Substitutions in a nanobody against plant glutaredoxin

The target is a glutaredoxin from Embryophyta: MATDKVSQLISSNAVQVFTKPYCGFCRRVRQLLKELRAEFKTYDLEWEPDGREMQKALAELTGRSTVPNVFIGGKNVGGCDEITSLHEAGKLVPMLTESGALPEVVAEAQGLPISA

The starting nanobody is: QVQLVETGGGLVQPGGSLRLSCTASGFTSEFGYENWVRQAPGKGLEWLSGISIGWGRIYYADSVKGRFTISRDNAKNTLYLQMNSLQPDDTAVYFCARIDLGATGRATLYWGQGTQVTVSS

The predicted pose of the binder on its target:
């Protein structure tokens, strides 16, 4: 079912982005994440055969029917404007780090392991 | 400017319980990890448990799973450790430790002063 599949994608990936082809805002979000070297997954709501059902489930879950629709650490952070605002506020990089989307955090300073 | 202050230590009999608190102040980041670490007399540091500040992901050392419970009140910037079924070998100084994640992703480690827990009949 689409609601279960949305939940599985969101929970399985540190960053999950729902996109469509030829979407300029989707390209901007992907470019930003690539520039930050974040690990992320995309799901294309146009190309995938269940995309319409997935988009409907996303709208019910988040109140958003538009793309890009971005989830970090299982939480909806919004679209291109919201991600850009988080970055400009200095919040995106630490958010990505804590979610596990960036390369290893140096959290072992002074012998404190973070087992994740 | 930044500060971690532990409270809640004390003397308790075997089988008893204590709840430790660690209040953080002066930190500007909303992301990072807060941890409990203890040091028994004559021993090194032992990491016990941690929690991520933003997402609330929780981690335990195997030695304390089932007996200790970590939690955080984000509104009060206070980290807790509920310790149950305490035994004499839990006697130690208990420290709060914070890994603070800044805007650039740089991790900085901060320590509290510690609170003594003594388990003795």
């Amino acid at each position: 079912m689409a609601t279960d599949k949305v939940s599985q994608l969101i929970s399985s990936n540190a960053v999950q982005v729902f996109t469509k082809p030829y979407c300029g805002f989707c390209r901007r979000v992907r470019q930003l994440l690539k520039e930050l070297r974040a690990e992320f997954k995309t799901y294309d709501l146009e190309w995938e055969p269940d995309g319409r059902e997935m988009q409907k489930a996303l709208a019910e879950l988040t109140g958003r029917s538009t793309v890009p629709n971005v989830f970090i650490g299982g939480k909806n952070v919004g679209g291109c404007d919201e991600i850009t605002s988080l970055h400009e506020a200095g919040k995106l990089v630490p958010m990505l780090t804590e979610s596990g989307a960036l390369p290893e955090v140096v959290a072992e300073a002074q012998g404190l392991p973070i087992s994740a | 400017q930044v500060q971690l202050v532990e409270t809640g230590g004390g003397l308790v009999q075997p089988g008893g319980s204590l709840r430790l608190s660690c209040t953080a102040s002066g930190f500007t980041s909303e992301f990072g990890y807060e941890n409990w670490v203890r040091q028994a007399p004559g021993k090194g540091l032992e990491w016990l448990s941690g929690i991520s500040i933003g997402w609330g992901r929780i981690y335990y050392a195997d030695s304390v799973k089932g007996r200790f419970t970590i939690s955080r009140d984000n509104a009060k910037n206070t980290l807790y450790l509920q310790m149950n079924s305490l035994q004499p070998d839990d006697t130690a100084v208990y420290f709060c430790a914070r890994i603070d994640l800044g805007a650039t992703g740089r991790a900085t480690l901060y320590w509290g002063q510690g609170t003594q827990v003594t388990v003795s009949s």

Structures and binding effects alike come from a computer model's assessment of the interface, not from measurement.

1. Trp55→Lys, in the binder's CDR2, is expected to hurt. The tryptophan lies against target Ile72, Gly73, Lys75, Met95, Glu98 and Ser99, and its backbone hydrogen-bonds to Glu98. The lysine candidate cannot be placed reliably, perhaps because a flexible, charged chain covers this patch poorly and brings a like charge near target Lys75. The starting design remains the incumbent.

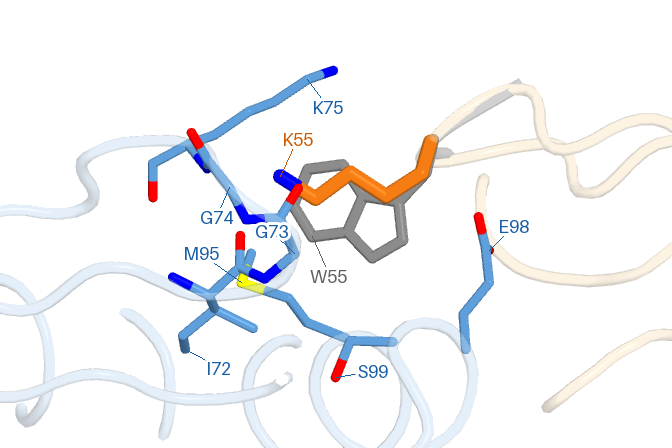
Trp55→Lys is laid onto the earlier pose near target Ile72, Lys75, Met95 and Glu98, with the old side chain gray, the new one orange and target residues blue. These views use one predicted model apiece and draw its polar contacts as dashes; the text counts only contacts that most of the models share.

2. With Ser52→Asp in CDR2, the nanobody is predicted to bind far more weakly. The serine touches and hydrogen-bonds to target Glu98. Aspartate would put one carboxylate beside another, a likely reason why no dependable binding geometry emerges.

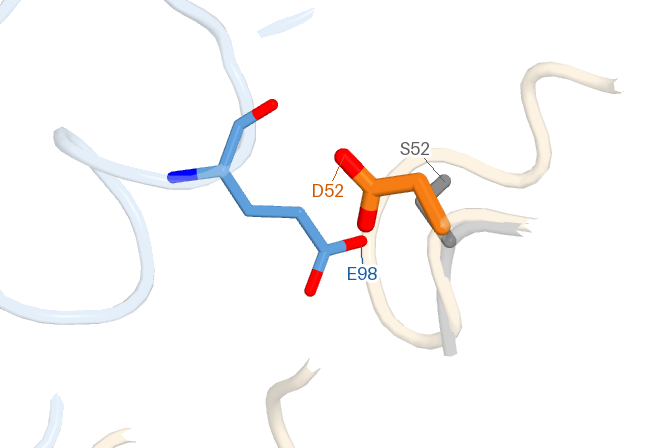
Ser52→Asp is overlaid on the earlier pose beside target Glu98.

3. Gly54→Phe and Arg57→Lys, both in CDR2, are together expected to help. Phe54 keeps the backbone hydrogen bond to target Glu98 and adds packing against Met95, while Lys57 gives up the arginine's packing and hydrogen bond with target Ser99. Nearby, binder Phe31 now reaches target Lys91, and the backbone of binder Ile53 bonds to Glu98. Covering methionine with an aromatic ring is a plausible gain, although neither substitution is tested alone. Both pass into the new incumbent.

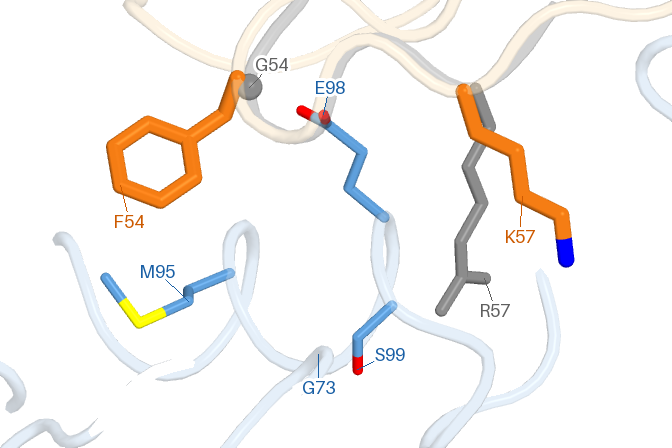
Gly54→Phe and Arg57→Lys appear with target Gly73, Met95, Glu98 and Ser99.

4. Phe31→Tyr in CDR1 with Ala107→Lys in CDR3 is expected to hurt badly. Phe31 rests on target Lys91, Pro94 and Met95, whereas Ala107 only grazes target Val105 and Val106. The candidate has no trustworthy pose. An added hydroxyl may suit the ring's largely nonpolar surroundings poorly, but the lysine could also be responsible.

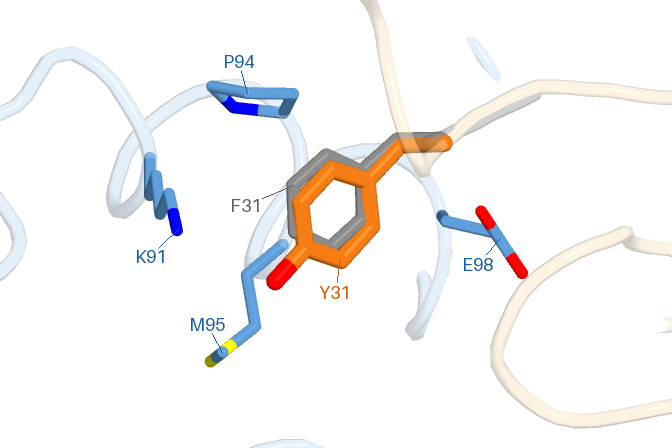
Phe31→Tyr is shown with target Lys91, Pro94, Met95 and Glu98.

5. At the same positions, Phe31→Thr and Ala107→Asp give a candidate predicted to bind much more weakly. Its placement is uncertain, so only the old contacts offer clues. Threonine is probably too short to replace the ring against target Pro94 and Met95, and aspartate would bring a charge close to the target's valines.

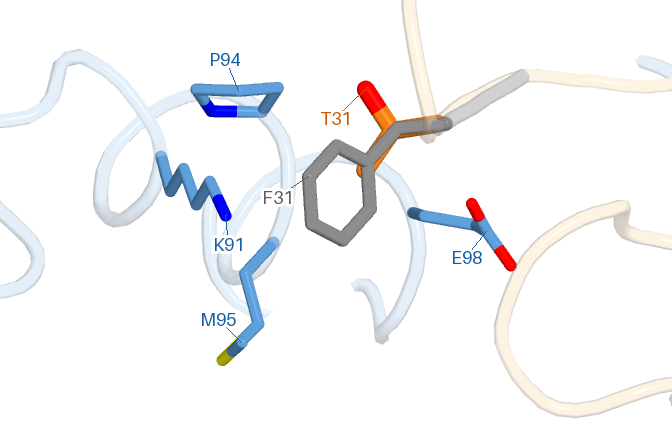
Phe31→Thr is laid onto the earlier pose among target Lys91, Pro94, Met95 and Glu98.

6. Phe31→Trp alone is expected to hurt severely. The phenylalanine's packing on target Lys91, Pro94 and Met95 gives way to no well-defined complex. This single substitution shows that aromatic character is not enough here, and suggests that the site is sensitive to ring size and shape.

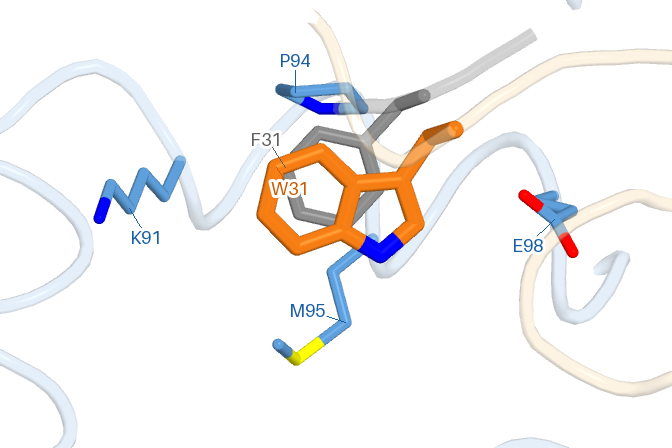
Phe31→Trp appears alongside target Lys91, Pro94, Met95 and Glu98.

7. The candidate combining Ser52→Met in CDR2 with Leu101→Tyr and Gly105→Thr in CDR3 is predicted to bind far more weakly. In the incumbent, Ser52 bonds to target Glu98, Leu101 lies against target Thr97 and Glu98, and Gly105 skims target Val93, Thr97 and Val105. Methionine lacks serine's hydroxyl, and the other substitutions add bulk near the helix. Without a reliable pose, their effects cannot be separated.

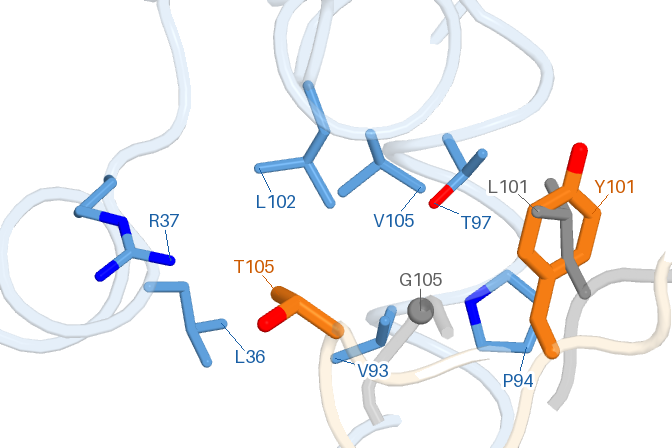
Leu101→Tyr and Gly105→Thr are drawn with target residues including Val93, Pro94, Thr97 and Val105.

8. Gly32→Pro in CDR1 and Phe54→Val in CDR2 are expected to hurt greatly. Both original residues bond to target Glu98 through their backbones, and Phe54 also covers Met95. Proline has no amide hydrogen to donate and valine has less reach than phenylalanine, either of which might explain why the model cannot settle on an arrangement.

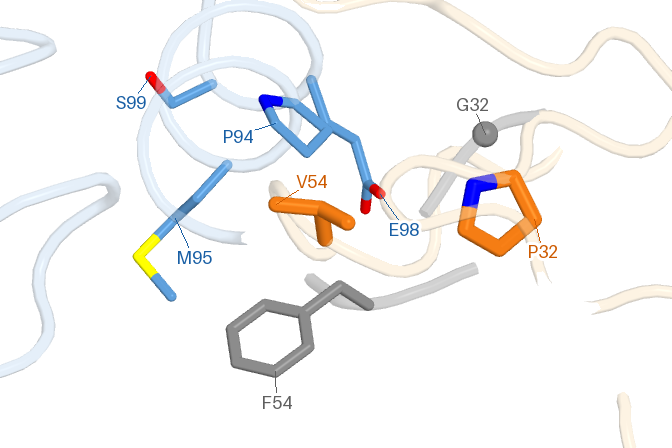
Gly32→Pro and Phe54→Val are overlaid on the earlier pose near target Pro94, Met95, Glu98 and Ser99.

9. Ile53→Val in CDR2, with Leu101→Val and Ala103→Gly in CDR3, makes predicted binding much weaker. Ile53 bonds to target Glu98 through its backbone, which valine could in principle also do. Trimming the other side chains may cost Leu101's packing on target Thr97 and Glu98 and Ala103's on target Gly90, but the new complex is too uncertain to tell.

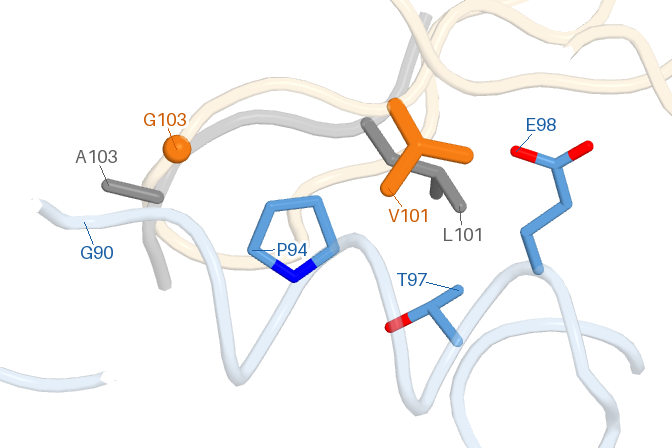
Leu101→Val and Ala103→Gly are shown with target Gly90, Pro94, Thr97 and Glu98.

10. The CDR3 pair Gly102→Phe and Ala107→Asp is expected to hurt substantially. Gly102 only brushes target Pro94, and Ala107 barely reaches target Val105 and Val106, so lost contacts explain little. The candidate finds no convincing position, possibly because the ring crowds the loop or the charge is unwelcome beside valines.

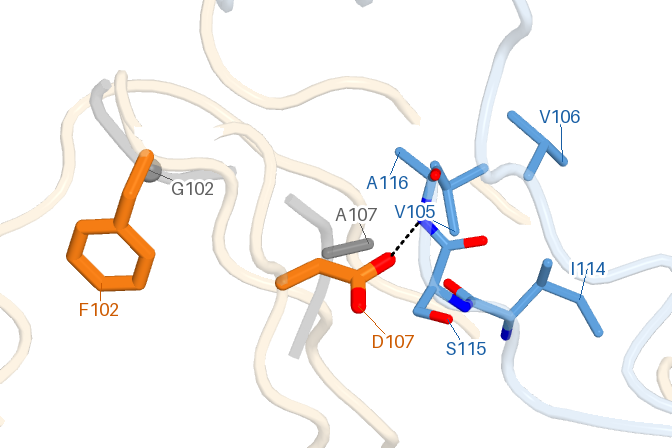
Gly102→Phe and Ala107→Asp appear with target Val105, Val106, Ile114, Ser115 and Ala116.

11. With Asn35→Val, Ser52→Tyr and Ala103→Tyr, one in each CDR, the nanobody is predicted to bind far more weakly. The original residues touch target Leu112, Glu98 and Gly90, respectively, and no credible pose shows what replaces those contacts. Losing serine's short-range hydrogen bond is one possible cause, and fitting a ring where alanine sits is another.

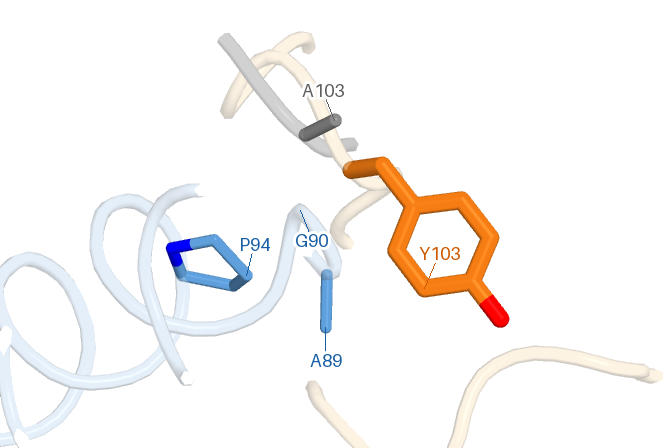
Ala103→Tyr is drawn with target Ala89, Gly90 and Pro94.

12. Tyr33→Ile, Trp55→Phe and Thr104→Gly, again one in each CDR, give a candidate predicted to bind more tightly. Phe55 retains the tryptophan's contacts with a smaller ring. Ile33 loses the tyrosine's packing on target Glu98, and Gly104 lightly touches target Gly90 and Pro94 as well as the threonine's neighbour, Val93. Binder Phe54 gains target Lys75, while binder Ala103 leaves Gly90. The adjacent CDR2 rings may fit together better, or glycine may relax CDR3, but no single substitution can take the credit. All three enter the incumbent.

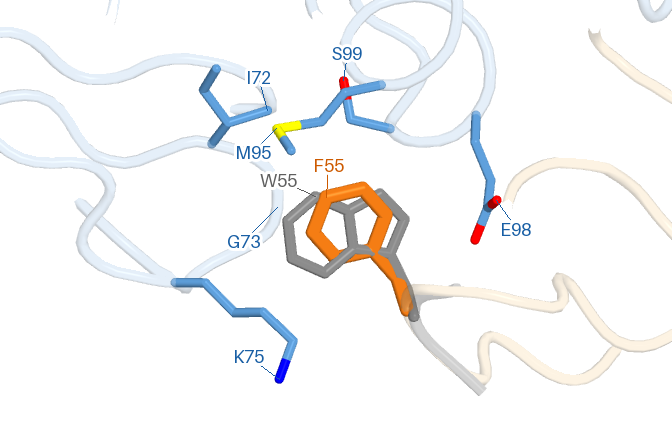
Trp55→Phe is shown among target Ile72, Gly73, Lys75, Met95, Glu98 and Ser99.

13. Gly32→Gln in CDR1, with Phe54→Tyr and Phe55→Ser in CDR2, is expected to hurt sharply. All three incumbent residues make backbone hydrogen bonds to target Glu98, and both rings lie on target Lys75 and Met95. The candidate's binding mode is unresolved. Serine probably leaves much of that surface bare, and glutamine may disturb a backbone shape that glycine adopts easily.

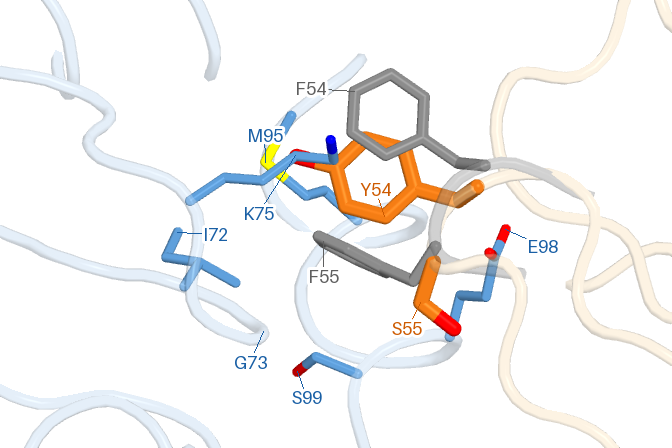
Phe54→Tyr and Phe55→Ser are laid onto the earlier pose near target Ile72, Lys75, Met95 and Glu98.

14. Phe55→Tyr, alone in CDR2, is expected to hurt. Tyrosine keeps the phenylalanine's contacts and adds a hydrogen bond to the backbone of target Ile72. Binder Lys57 and Gly104 gain bonds to the backbones of target Ser99 and Gly90, and binder Phe31 meets target Glu98. However, binder Phe54 comes off target Lys75 and Met95, and binder Leu101 off Glu98. The lost packing appears to outweigh the added hydrogen bonds, and Phe55 stays.

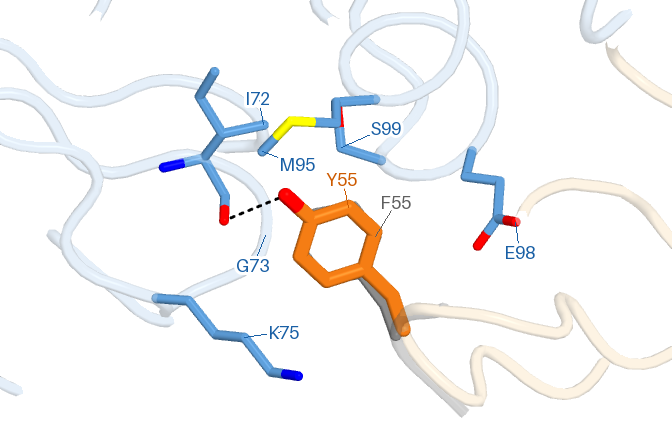
Phe55→Tyr appears with target Ile72, Gly73, Lys75, Met95, Glu98 and Ser99.

15. A candidate carrying Phe31→Tyr and Gly32→Arg in CDR1 and Leu101→Arg in CDR3 is predicted to bind much more weakly. It cannot be positioned with confidence. At stake are Phe31's fit on target Lys91, Pro94 and Met95, Gly32's bond to target Glu98, and Leu101's packing on target Thr97, Glu98 and Val105. Adding positive charge near the glutamate does not seem to compensate.

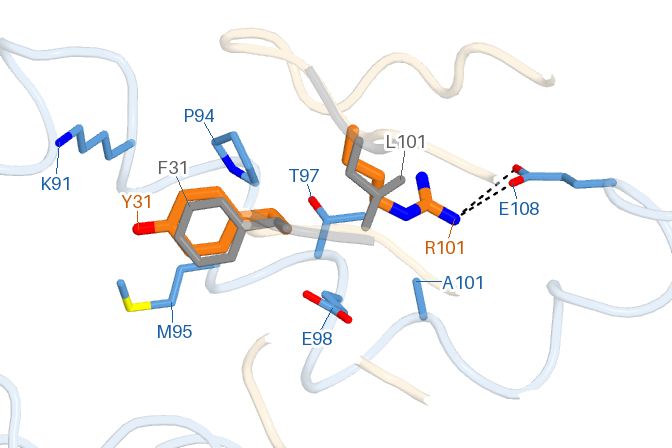
Phe31→Tyr and Leu101→Arg are drawn with target residues including Lys91, Pro94, Met95, Thr97 and Glu98.

16. Phe54→Asn in CDR2, with Ala97→Trp and Leu101→Lys in CDR3, is expected to hurt a great deal. The binder shifts on the target. Asn54 touches target Glu98 and keeps its backbone bond there, but loses Lys75 and Met95. Trp97 lies on target Ala109 where alanine only grazes Leu112, and Lys101 trades the leucine's contacts for target Val93. Binder Phe31 exchanges target Lys91 for Glu98. Replacing hydrophobic side chains with polar ones may drive the shift, as may the tryptophan's bulk.

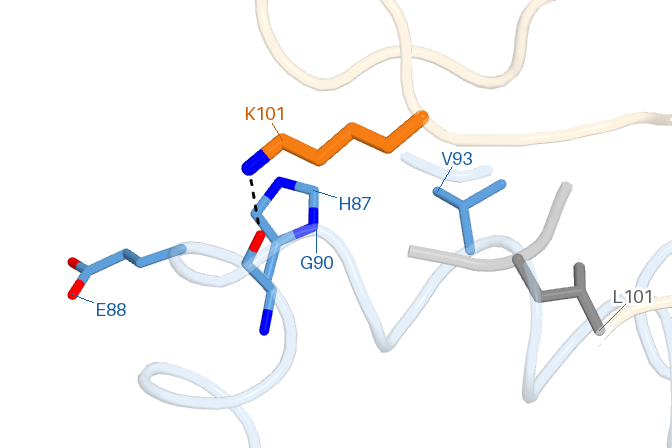
Leu101→Lys is shown with the old binder laid onto the new pose, near target His87, Glu88, Gly90 and Val93.

17. With Ile33→Tyr, which returns this CDR1 position to its starting residue, the nanobody is predicted to bind more tightly. Isoleucine makes no consistent contact, whereas the longer tyrosine lies against target Glu98. This suggests that candidate 12 gains despite its isoleucine. Tyr33 joins the incumbent.

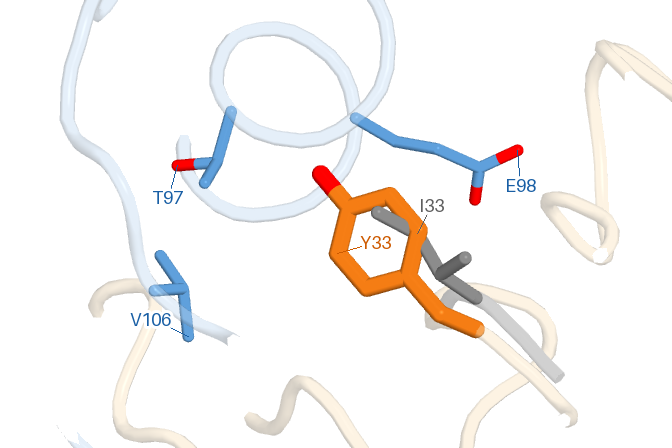
Ile33→Tyr appears with target Thr97, Glu98 and Val106.

18. Tyr33→Lys in CDR1, with Ser52→Arg and Phe54→His in CDR2, is expected to hurt. Lys33 leaves target Glu98 for a salt bridge with target Glu104. Arg52 still touches Glu98 but now bonds to its backbone. His54 makes backbone hydrogen bonds to target Lys75 and Glu98 without the phenylalanine's packing on Lys75 and Met95. The new polar contacts apparently do not repay what is lost, and the incumbent stands.

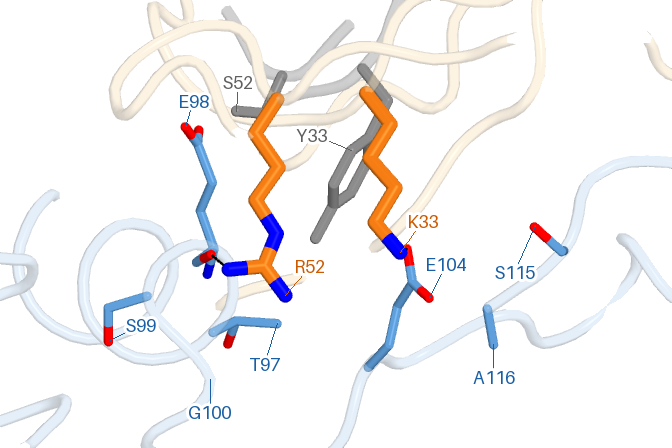
Tyr33→Lys and Ser52→Arg are shown with target residues including Thr97, Glu98, Ser99 and Glu104.

The best design overall is candidate 17, which is predicted to bind far more tightly than the start. It carries Gly54→Phe, Trp55→Phe, Arg57→Lys and Thr104→Gly.

Its sequence is: QVQLVETGGGLVQPGGSLRLSCTASGFTSEFGYENWVRQAPGKGLEWLSGISIFFGKIYYADSVKGRFTISRDNAKNTLYLQMNSLQPDDTAVYFCARIDLGAGGRATLYWGQGTQVTVSS

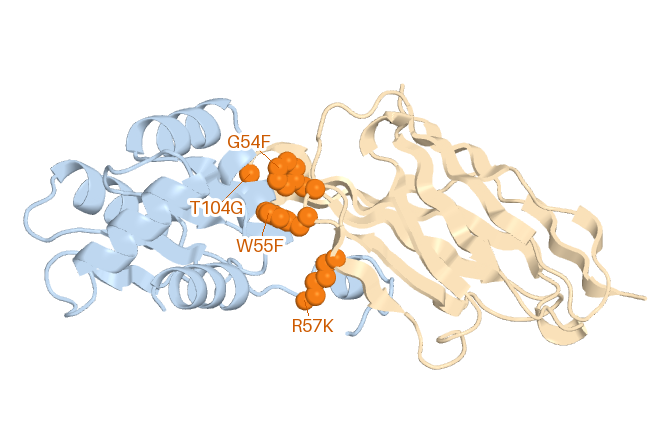
The whole final complex shows the target in pale blue and the binder in pale orange, with side chains that differ from the start as orange spheres.

The predictions favor a binder built around Glu98 on the target's helix. The backbones of binder Gly32, Ile53, Phe54 and Phe55 and the hydroxyl of Ser52 hydrogen-bond to it, while Tyr33 and Leu101 pack against it. Single substitutions support serine over aspartate at binder position 52 and tyrosine over isoleucine at 33. Glycine at 32 and leucine at 101 also look worth keeping, although they are changed only in combinations.

Around that centre, the predictions favor plain phenyl rings: binder Phe31 on target Lys91, Pro94 and Met95, Phe54 on target Lys75 and Met95, and Phe55 spanning from target Ile72 to Ser99. Phenylalanine is preferred to tryptophan at 31 and to tyrosine at 55 in direct comparisons, while the case for 54 rests on combined substitutions. At the edges, binder Glu30 forms a salt bridge with target Lys91, and binder Asn35, Trp47, Tyr59, Leu109 and Trp111 contact the target's tail at Leu112, Ile114 and Ala116, though none of these is tested alone.

The predictions argue against an acidic side chain facing target Glu98, against small or charged replacements for the rings, and against giving up packing on target Lys75 and Met95 in exchange for extra hydrogen bonds or a salt bridge.